User: My target is a chemotaxis signal transduction protein from Haloarculaceae, possibly just one domain of it: MSLKASDSETQTADEDIQVLEFELDGQRYCVMIAAVMEIVDEEPLTKVPSSGRHVLGVMNLRDETTTIIDPTVVFGVDSTAGDRRIIIFDDDSDEQYGWLVDSVHRVSTFKRSDVEEQADAEAIRGLVNRDEDFLIWVDPSVINGESTTL
The starting binder is an 80-residue minibinder: MTQKEKDESNATVVLISFNKVEYAFNEWAAGGMSAKHAKKKIQHNIDQQEKNLDKIKDEKLKAEHKILLDEAQKLYAMVH

Co-folded model of the target and the binder:
């Protein structure tokens, strides 16, 4: 039971990975659904003086200050207009983070075996090759953890 | 985004909000969360479901996701 997926098949190590798909600059990304606390509509943010370029500002969410990050700065892509939403993360840290994304699409599932690992980027867990597109699988804890040190 | 993509996005938020309702209910049922806190968390997520469900234009998709709202309301009523 090393994978936590409760898979009863002893002959397979190939687990289902359940993710939330979102979009930045026309490209599809995903994060594990377990990392997502909630999804809220874009709203005006309070600017934070001397914050990093990737920090858009803060908002209050049910009496907690949430730091909103622009992942396009992190990934070196452009933001596009759309039905933007904020993904709020549940990562058990003392600080709460959210990402402003161009759009949120769907929950989907892929097999670990469909993932092509990427060694060059700490925040990217891999690329999921599908028949018609790619998913860029991201670890939000890497990105969110770095924002507090910068 | 097309209207189909907007409907899919709103439906996804309904689904995610339902998963959070189930989590709070299960924590209460297992003794890990008080009834007061569980009801507050469940009500918040029901509000999220209602808001996003109202935005869905495809009537079949809306009806399919209304089931999740109905179930969330039943779970709310069971917490005491």
């Amino acid at each position: 039971m090393s994978l936590k997926a409760s898979d009863s098949e002893t002959q397979t190590a190939d687990e289902d990975i359940q993710v939330l798909e979102f979009e930045l600059d026309g490209q599809r990304y995903c994060v594990m659904i377990a990392a997502v606390m909630e999804i809220v509509d874009e709203e005006p943010l309070t600017k934070v003086p001397s914050s990093g370029r990737h920090v858009l500002g803060v908002m209050n969410l049910r009496d907690e200050t949430t730091t909103i990050i622009d992942p396009t700065v992190v990934f070196g892509v452009d933001s596009t207009a759309g039905d933007r939403r904020i993904i709020i993360f549940d990562d058990d840290s003392d600080e709460q983070y959210g990402w402003l994304v161009d759009s949120v699409h769907r929950v989907s599932t892929f097999k670990r075996s469909d993932v092509e690992e990427q060694a060059d980027a700490e925040a990217i867990r891999g690329l999921v090759n599908r028949d018609e597109d790619f998913l860029i699988w991201v670890d939000p804890s890497v990105i969110n953890g770095e924002s507090t040190t910068l | 985004m097309t209207q189909k993509e907007k409907d899919e996005s709103n439906a996804t938020v309904v689904l995610i909000s339902f998963n959070k309702v189930e989590y709070a209910f299960n924590e209460w049922a297992a003794g890990g969360m008080s009834a007061k806190h569980a009801k507050k968390k469940i009500q918040h997520n029901i509000d999220q479901q209602e808001k996003n469900l109202d935005k869905i234009k495809d009537e079949k998709l809306k009806a399919e996701h209304k089931i999740l709202l109905d179930e969330a309301q039943k779970l709310y009523a069971m917490v005491h």
Where does it sit on the target?

Expert: Its first two helices cover a strand-rich face. On helix 1, the binder's Ile16 lies against the target's Leu20, Ile33, Ile39 and Val107, while Ser9 and Asn10 hydrogen-bond to Arg85. On helix 2, the binder's His44 reaches the target's Glu38 and Arg62, and Lys51 and Lys55 form salt bridges with Asp41. The poses and the binding verdicts both come out of structure prediction; nobody has measured them.

User: Take that design as the baseline. What happens with M1R and N10R together, one in the N-terminal loop and one on helix 1?

Expert: Predicted affinity falls sharply, so the baseline stays. Met1 rests on the target's Asp83 and Ser103, and Asn10 hydrogen-bonds to Arg85. The model finds no trustworthy placement for either new arginine. Setting a positive charge at position 10 near Arg85 may be part of the problem, but the two swaps aren't separated.

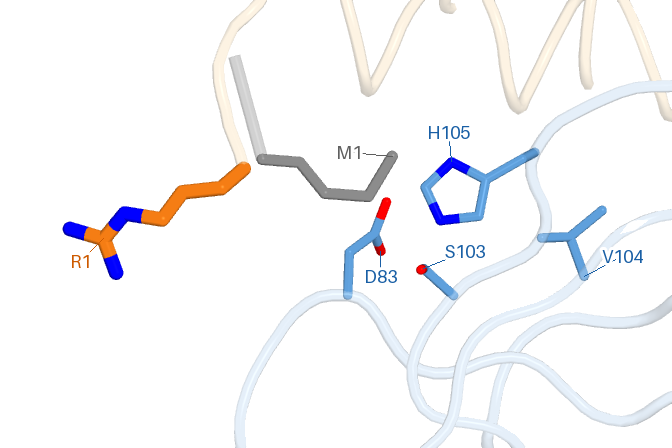
M1R, with the old side chain in gray, the new one in orange and the target's Asp83, Ser103, Val104 and His105 in blue. These views use one predicted model apiece and draw its polar contacts as dashes; the text follows the consensus of the predictions, so the two can differ.

User: Next, V13E plus L15M, both on helix 1?

Expert: The calculation strongly disfavors this pair, and the baseline is kept. Val13 packs against the target's Ile39, and Leu15 against Val107. The mutant's pose is too uncertain to show what replaces those contacts. A charged glutamate suits a nonpolar neighbor like Ile39 poorly, which probably matters more than trading leucine for another nonpolar residue, though the pair can't prove it.

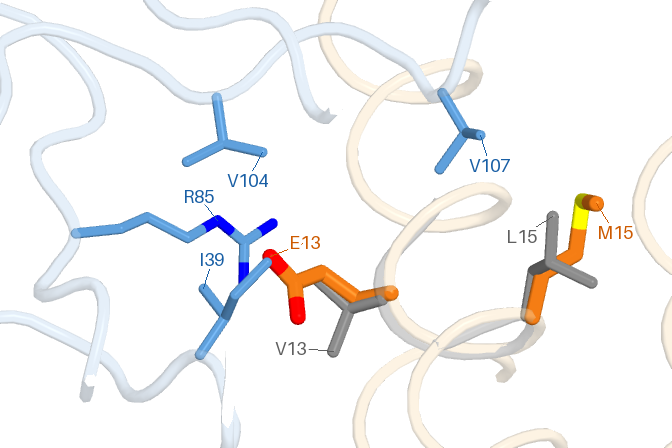
V13E and L15M laid onto the earlier design's pose, near the target's Ile39, Arg85, Val104 and Val107.

User: On helix 2, what about H44K by itself?

Expert: It is expected to reduce affinity by a large margin, and the baseline doesn't change. His44 hydrogen-bonds to the target's Glu38 and Arg62 and also packs on Arg62. Lys44 has no reliable modelled position. A likely reason is charge: lysine brings a positive group toward the already positive Arg62.

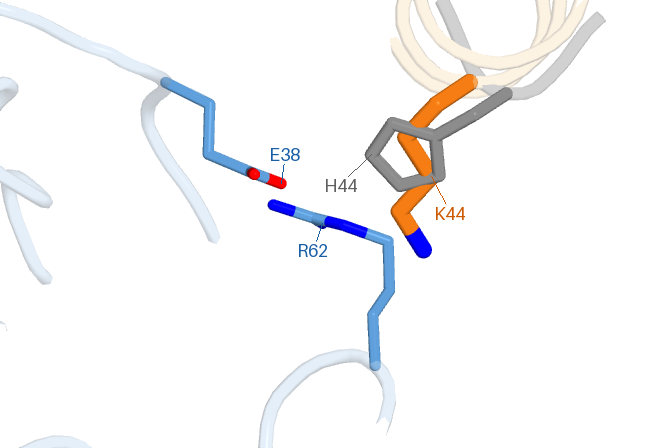
H44K beside the target's Glu38 and Arg62.

User: And N10G with L15E, back on helix 1?

Expert: Predicted binding is greatly reduced; the baseline holds. Asn10's hydrogen bond to the target's Arg85 disappears, since glycine has no side chain to make it. Leu15 gives up its packing on Val107, and Glu15 finds no lasting partner. Nearby, the binder's Ile16 loses Leu20 and Ile39, while Glu8 gains contact with His105. Both swaps remove something useful, so the blame can't be divided.

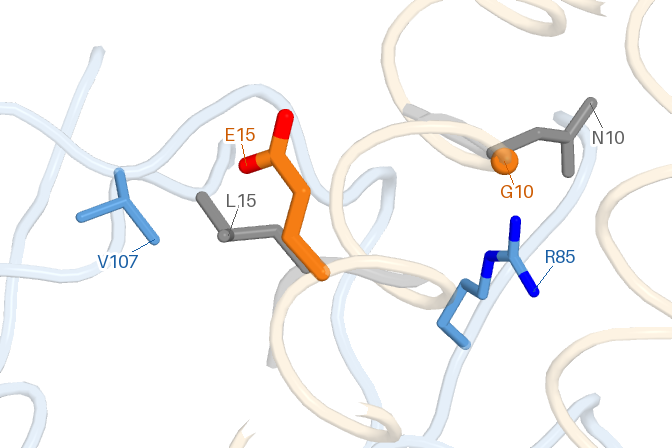
N10G and L15E near the target's Arg85 and Val107.

User: How does helix 1 take I16P?

Expert: Badly: predicted affinity drops a long way, and the baseline remains. Ile16 touches four nonpolar target residues, Leu20, Ile33, Ile39 and Val107. With proline there, no dependable pose emerges. Proline tends to disrupt a helix, so the swap probably disturbs the helix as well as the packing.

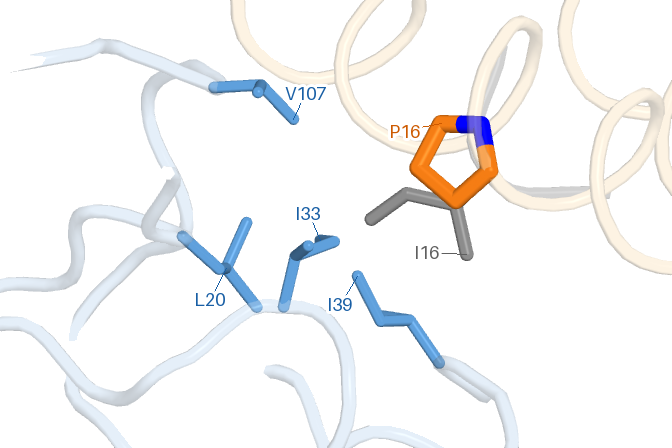
I16P laid onto the earlier design's pose, with the target's Leu20, Ile33, Ile39 and Val107.

User: What about a conservative swap on helix 2, K51R?

Expert: Predicted binding is reduced, though not drastically, and the baseline stands. Lys51 forms a salt bridge with the target's Asp41, whereas Arg51 holds no stable contact. The binder's Glu8 also stops packing on Arg106. Charge is unchanged, so the larger, differently shaped arginine perhaps fits this spot less well.

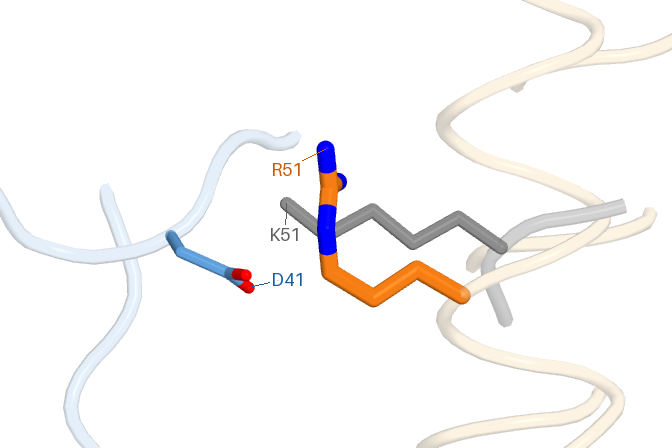
K51R next to the target's Asp41.

User: Does H44Y do anything for the baseline?

Expert: It is disfavored by the calculation, so His44 is retained. Tyr44 keeps the hydrogen bonds to the target's Glu38 and Arg62 and packs on both, where histidine packs only on Arg62. Elsewhere, Glu8 gains His105 and Ile16 gains Val36, but the binder's Gln48 loses its hydrogen bond to the backbone of Ile39. That loss may contribute; the contacts at position 44 itself don't explain the fall.

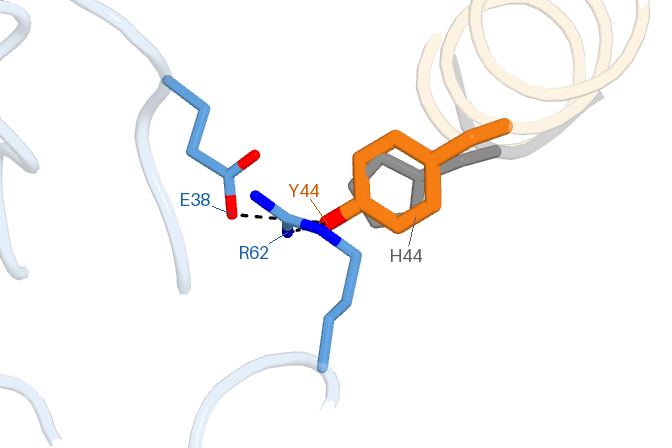
H44Y with the target's Glu38 and Arg62.

User: Moving to position 20 on helix 1, what does K20W do?

Expert: Predicted affinity is essentially unchanged, and the baseline is not replaced. Lys20 hydrogen-bonds to the backbone of the target's Val36 and packs on Met37. Trp20 does both and adds a hydrogen bond to Met37's backbone plus packing on Val36 and Asp90. Lys6 also gains a salt bridge with Asp83, and Ile16 gains Val36. The broad aromatic ring touches more surface, yet the calculation gives no credit for it.

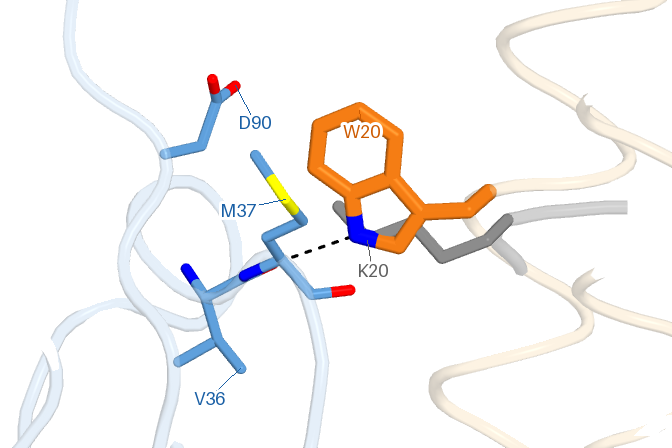
K20W with the target's Val36, Met37 and Asp90.

User: Same position, but K20Q?

Expert: Here predicted affinity rises strongly, and the K20Q mutant becomes the new baseline. Gln20 still packs on the target's Met37 but no longer hydrogen-bonds to Val36's backbone. Ile16 picks up Glu38 and loses Leu20, and Glu8 lets go of Arg106. On paper that is a net loss of contacts, so they don't explain the gain. What is certain is that the swap removes a positive charge and keeps a polar side chain.

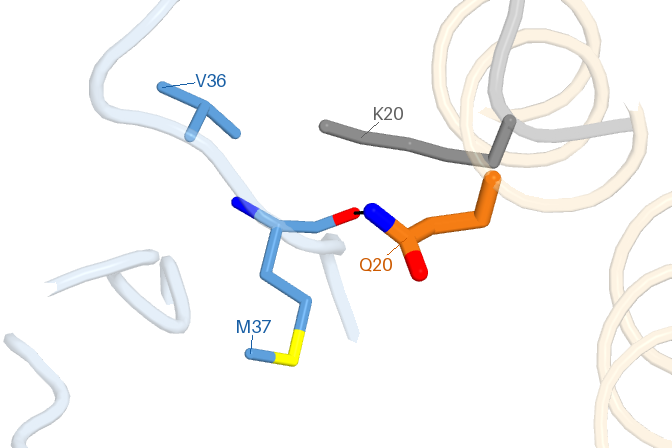
K20Q near the target's Val36 and Met37.

User: On that new baseline, how do K6Q and I16R fare together on helix 1?

Expert: They are expected to reduce affinity severely, and the K20Q baseline stays. Lys6 is only marginally near the target's Asp83, while Ile16 packs on Ile33, Glu38 and Ile39. The mutant has no pose firm enough to read. Putting a charged arginine where isoleucine meets nonpolar residues is the likelier cause, but the pair leaves that unproven.

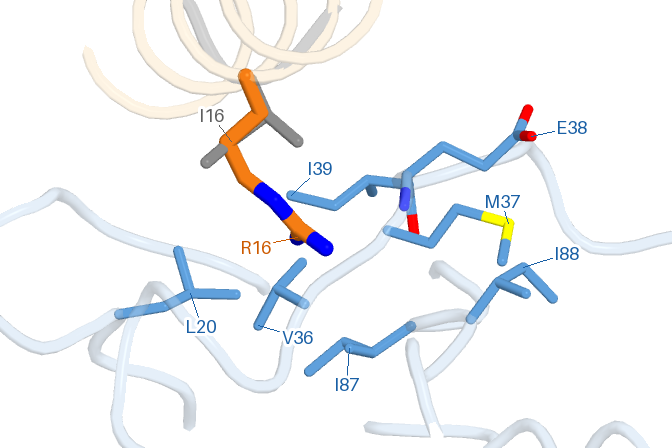
I16R laid onto the earlier design's pose, with the target's Leu20, Val36, Met37, Glu38, Ile39, Ile87 and Ile88.

User: Does H44K behave differently now that Gln20 is in place?

Expert: No, predicted affinity again falls sharply, and the baseline is unaltered. This time the side chain can be placed: Lys44 sits only loosely near the target's Arg62 and loses histidine's hydrogen bonds to Glu38 and Arg62. Met1 also shifts its packing from Asp83 to His105. The like charges of lysine and Arg62 remain a reasonable explanation.

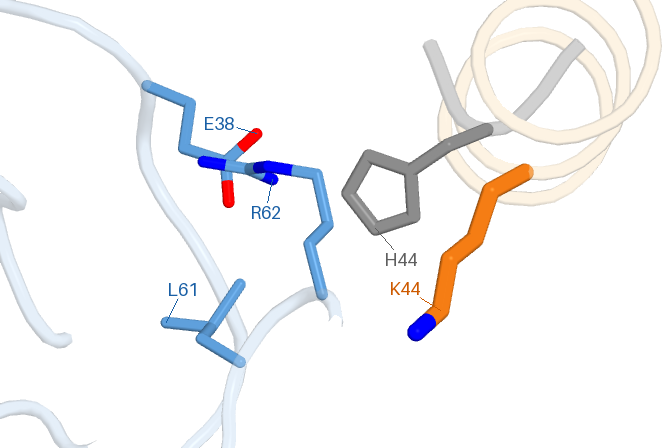
H44K in the Gln20 background, with the target's Glu38, Leu61 and Arg62.

User: And T12Y on helix 1 combined with H44E on helix 2?

Expert: The calculation rejects the pair by a wide margin, leaving the baseline in place. Thr12 hydrogen-bonds to the backbone of the target's His105 and packs on Arg106; His44 bridges Glu38 and Arg62. Neither new residue gets a reliable position. Glutamate could attract Arg62 but would repel Glu38, and tyrosine is much bulkier than threonine. Which swap costs more is unknown.

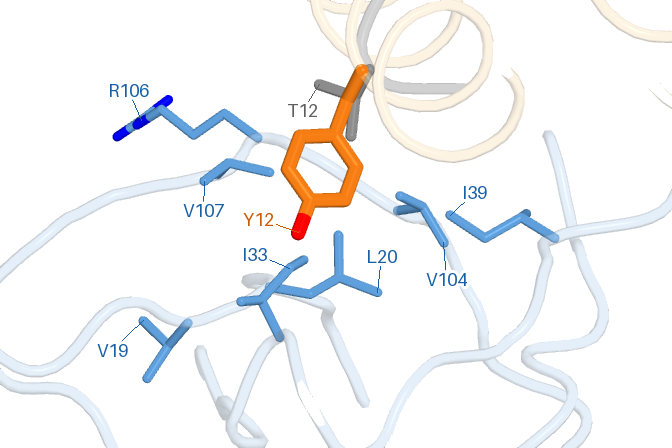
T12Y laid onto the earlier design's pose, with the target's Val19, Leu20, Ile33, Ile39, Val104, Arg106 and Val107.

User: Then K6T with N52H, one on each helix?

Expert: Predicted binding is reduced, and the baseline carries on. His52 keeps Asn52's hydrogen bond to the target's Arg85, and Thr6 loses only the faint approach Lys6 had to Asp83. The changes lie mostly elsewhere: the binder's Lys40 loses a salt bridge with Asp63, and Met1 leaves Asp83 for His105. Ser9 gains a backbone-to-backbone hydrogen bond with His105, Ile16 gains Val36, and Lys55 moves away from the like-charged Arg85. The lost salt bridge may outweigh those gains, but neither swap can be singled out.

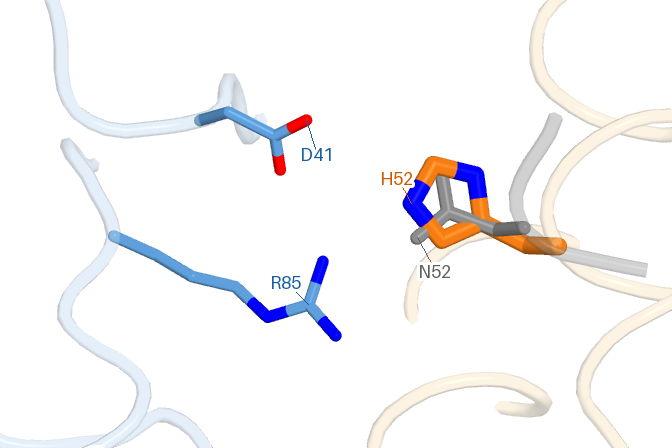
N52H near the target's Asp41 and Arg85.

User: What if M1T in the loop is paired with K41Q on helix 2?

Expert: Predicted affinity falls heavily, so the baseline keeps its place. Met1 packs on the target's Asp83 and Ser103, while the smaller Thr1 scarcely reaches Asp83. At position 41, glutamine takes away a positive charge lying close to Arg62, but is itself only loosely near that residue. Relieving the like charge evidently doesn't rescue the pair. The lost methionine packing is a plausible cause, not an isolated one.

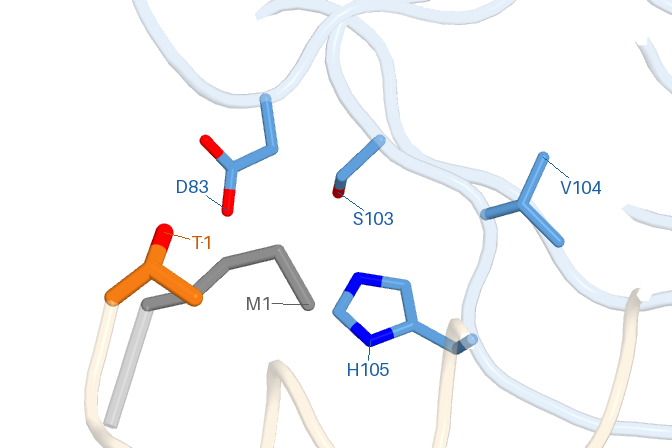
M1T with the target's Asp83, Ser103, Val104 and His105.

User: Position 41 again, then: K41I with Q48G, both on helix 2?

Expert: This pair is favored by the calculation, a clear gain, and the double mutant becomes the baseline. Lys41 lies near the like-charged Arg62 of the target; Ile41 packs on Met37 instead. Gln48 gives up its hydrogen bond to Ile39's backbone, and Gly48 makes no stable contact. The binder also shifts: Ser9 now bonds to and packs on Asp83 but leaves Val104's backbone, Ile16 regains Leu20, Met1 loses Ser103, and Glu8 loses a salt bridge with Arg106. Nonpolar packing between Ile41 and Met37 fits the improvement, though the swaps are untested apart.

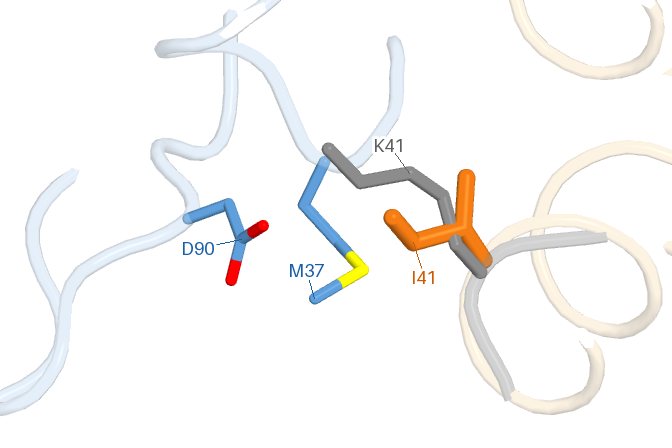
K41I with the old binder laid onto the new pose, beside the target's Met37 and Asp90.

User: With Gln20, Ile41 and Gly48 all in the baseline, what do Q20E and H44F do?

Expert: Together they are expected to reduce affinity, and the baseline is kept. Gln20 now hydrogen-bonds to the backbone of the target's Ile33 and Val36 and packs on both; Glu20 instead lies against Glu38, a like charge. His44 loses its side-chain and backbone hydrogen bonds, while Phe44 packs on Glu38, Val40, Leu61 and Arg62. The pose shifts too: Ser9 trades Asp83 and Arg85 for Val104's backbone, Glu8 regains its salt bridge with Arg106, and Thr12 its bond to His105's backbone. Repulsion at position 20 and lost polar contacts at 44 both fit the decline.

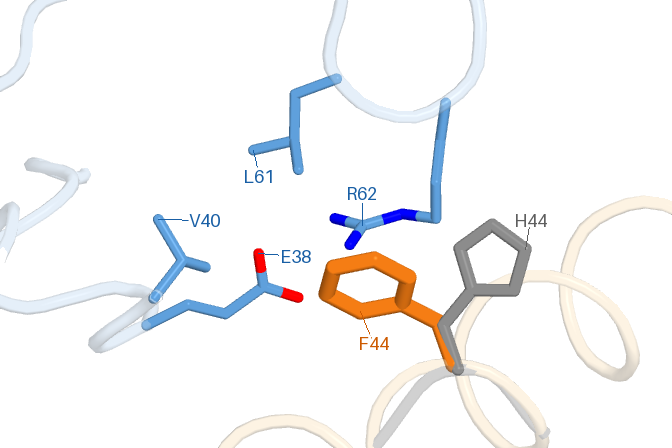
H44F with the old binder laid onto the new pose, near the target's Glu38, Val40, Leu61 and Arg62.

User: And Y23M on helix 1 with K55I on helix 2?

Expert: Predicted affinity barely moves, so the baseline is not replaced. Met23 packs on the target's Ile33 and Ala34 just as Tyr23 does. Ile55 loses the salt bridge with Asp41, but also removes a positive charge close to Arg85, and those effects may offset each other. Ser9 loses its packing on Asp83, and Gln20 its packing on Ile33.

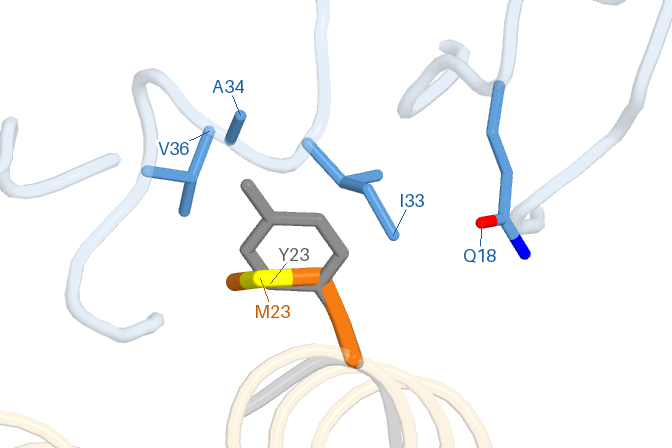
Y23M with the target's Gln18, Ile33, Ala34 and Val36.

User: So which design ends up on top?

Expert: The one carrying K20Q, K41I and Q48G, with predicted affinity far above the start: MTQKEKDESNATVVLISFNQVEYAFNEWAAGGMSAKHAKKIIQHNIDGQEKNLDKIKDEKLKAEHKILLDEAQKLYAMVH

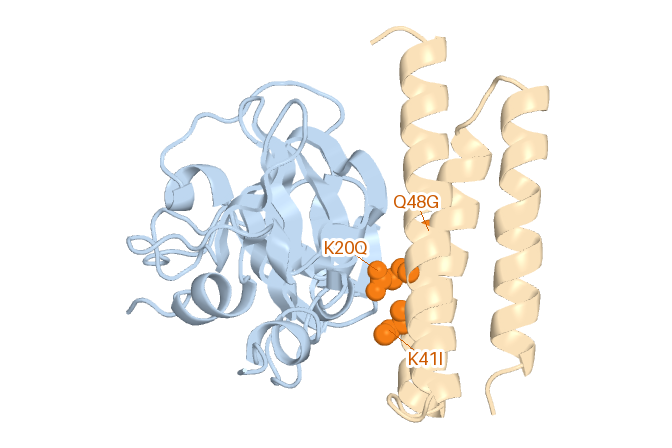
The whole final complex, with the target in pale blue, the binder in pale orange and the side chains that differ from the start as orange spheres.

User: What does this target want from a binder?

Expert: The predictions favor a nonpolar, helix-compatible residue at binder position 16, against the target's Leu20 and its neighbors. Proline alone is heavily penalized there, and arginine fails in a pair. Position 20 favors neutral, polar glutamine over lysine; tryptophan adds contacts without benefit, and glutamate near Glu38 looks unwise, though it is tried only alongside H44F.

Position 44 favors histidine, between Glu38 and Arg62. Lysine is strongly disfavored in both backgrounds, and even tyrosine, which keeps the hydrogen bonds, is predicted to be worse. Position 51 prefers lysine to arginine, while position 55 seems more forgiving, since losing its salt bridge alongside Y23M costs little.

Isoleucine at 41 with glycine at 48 is favored as a pair; nonpolar contact with Met37 is the likelier benefit. Methionine at 1, asparagine at 10, threonine at 12, valine at 13 and leucine at 15 are best left alone, but with less certainty, because their replacements are tested only in combinations. Above all, avoid adding positive charge near Arg62 or Arg85, or charge against the nonpolar patch, and don't assume that more contacts mean stronger predicted binding.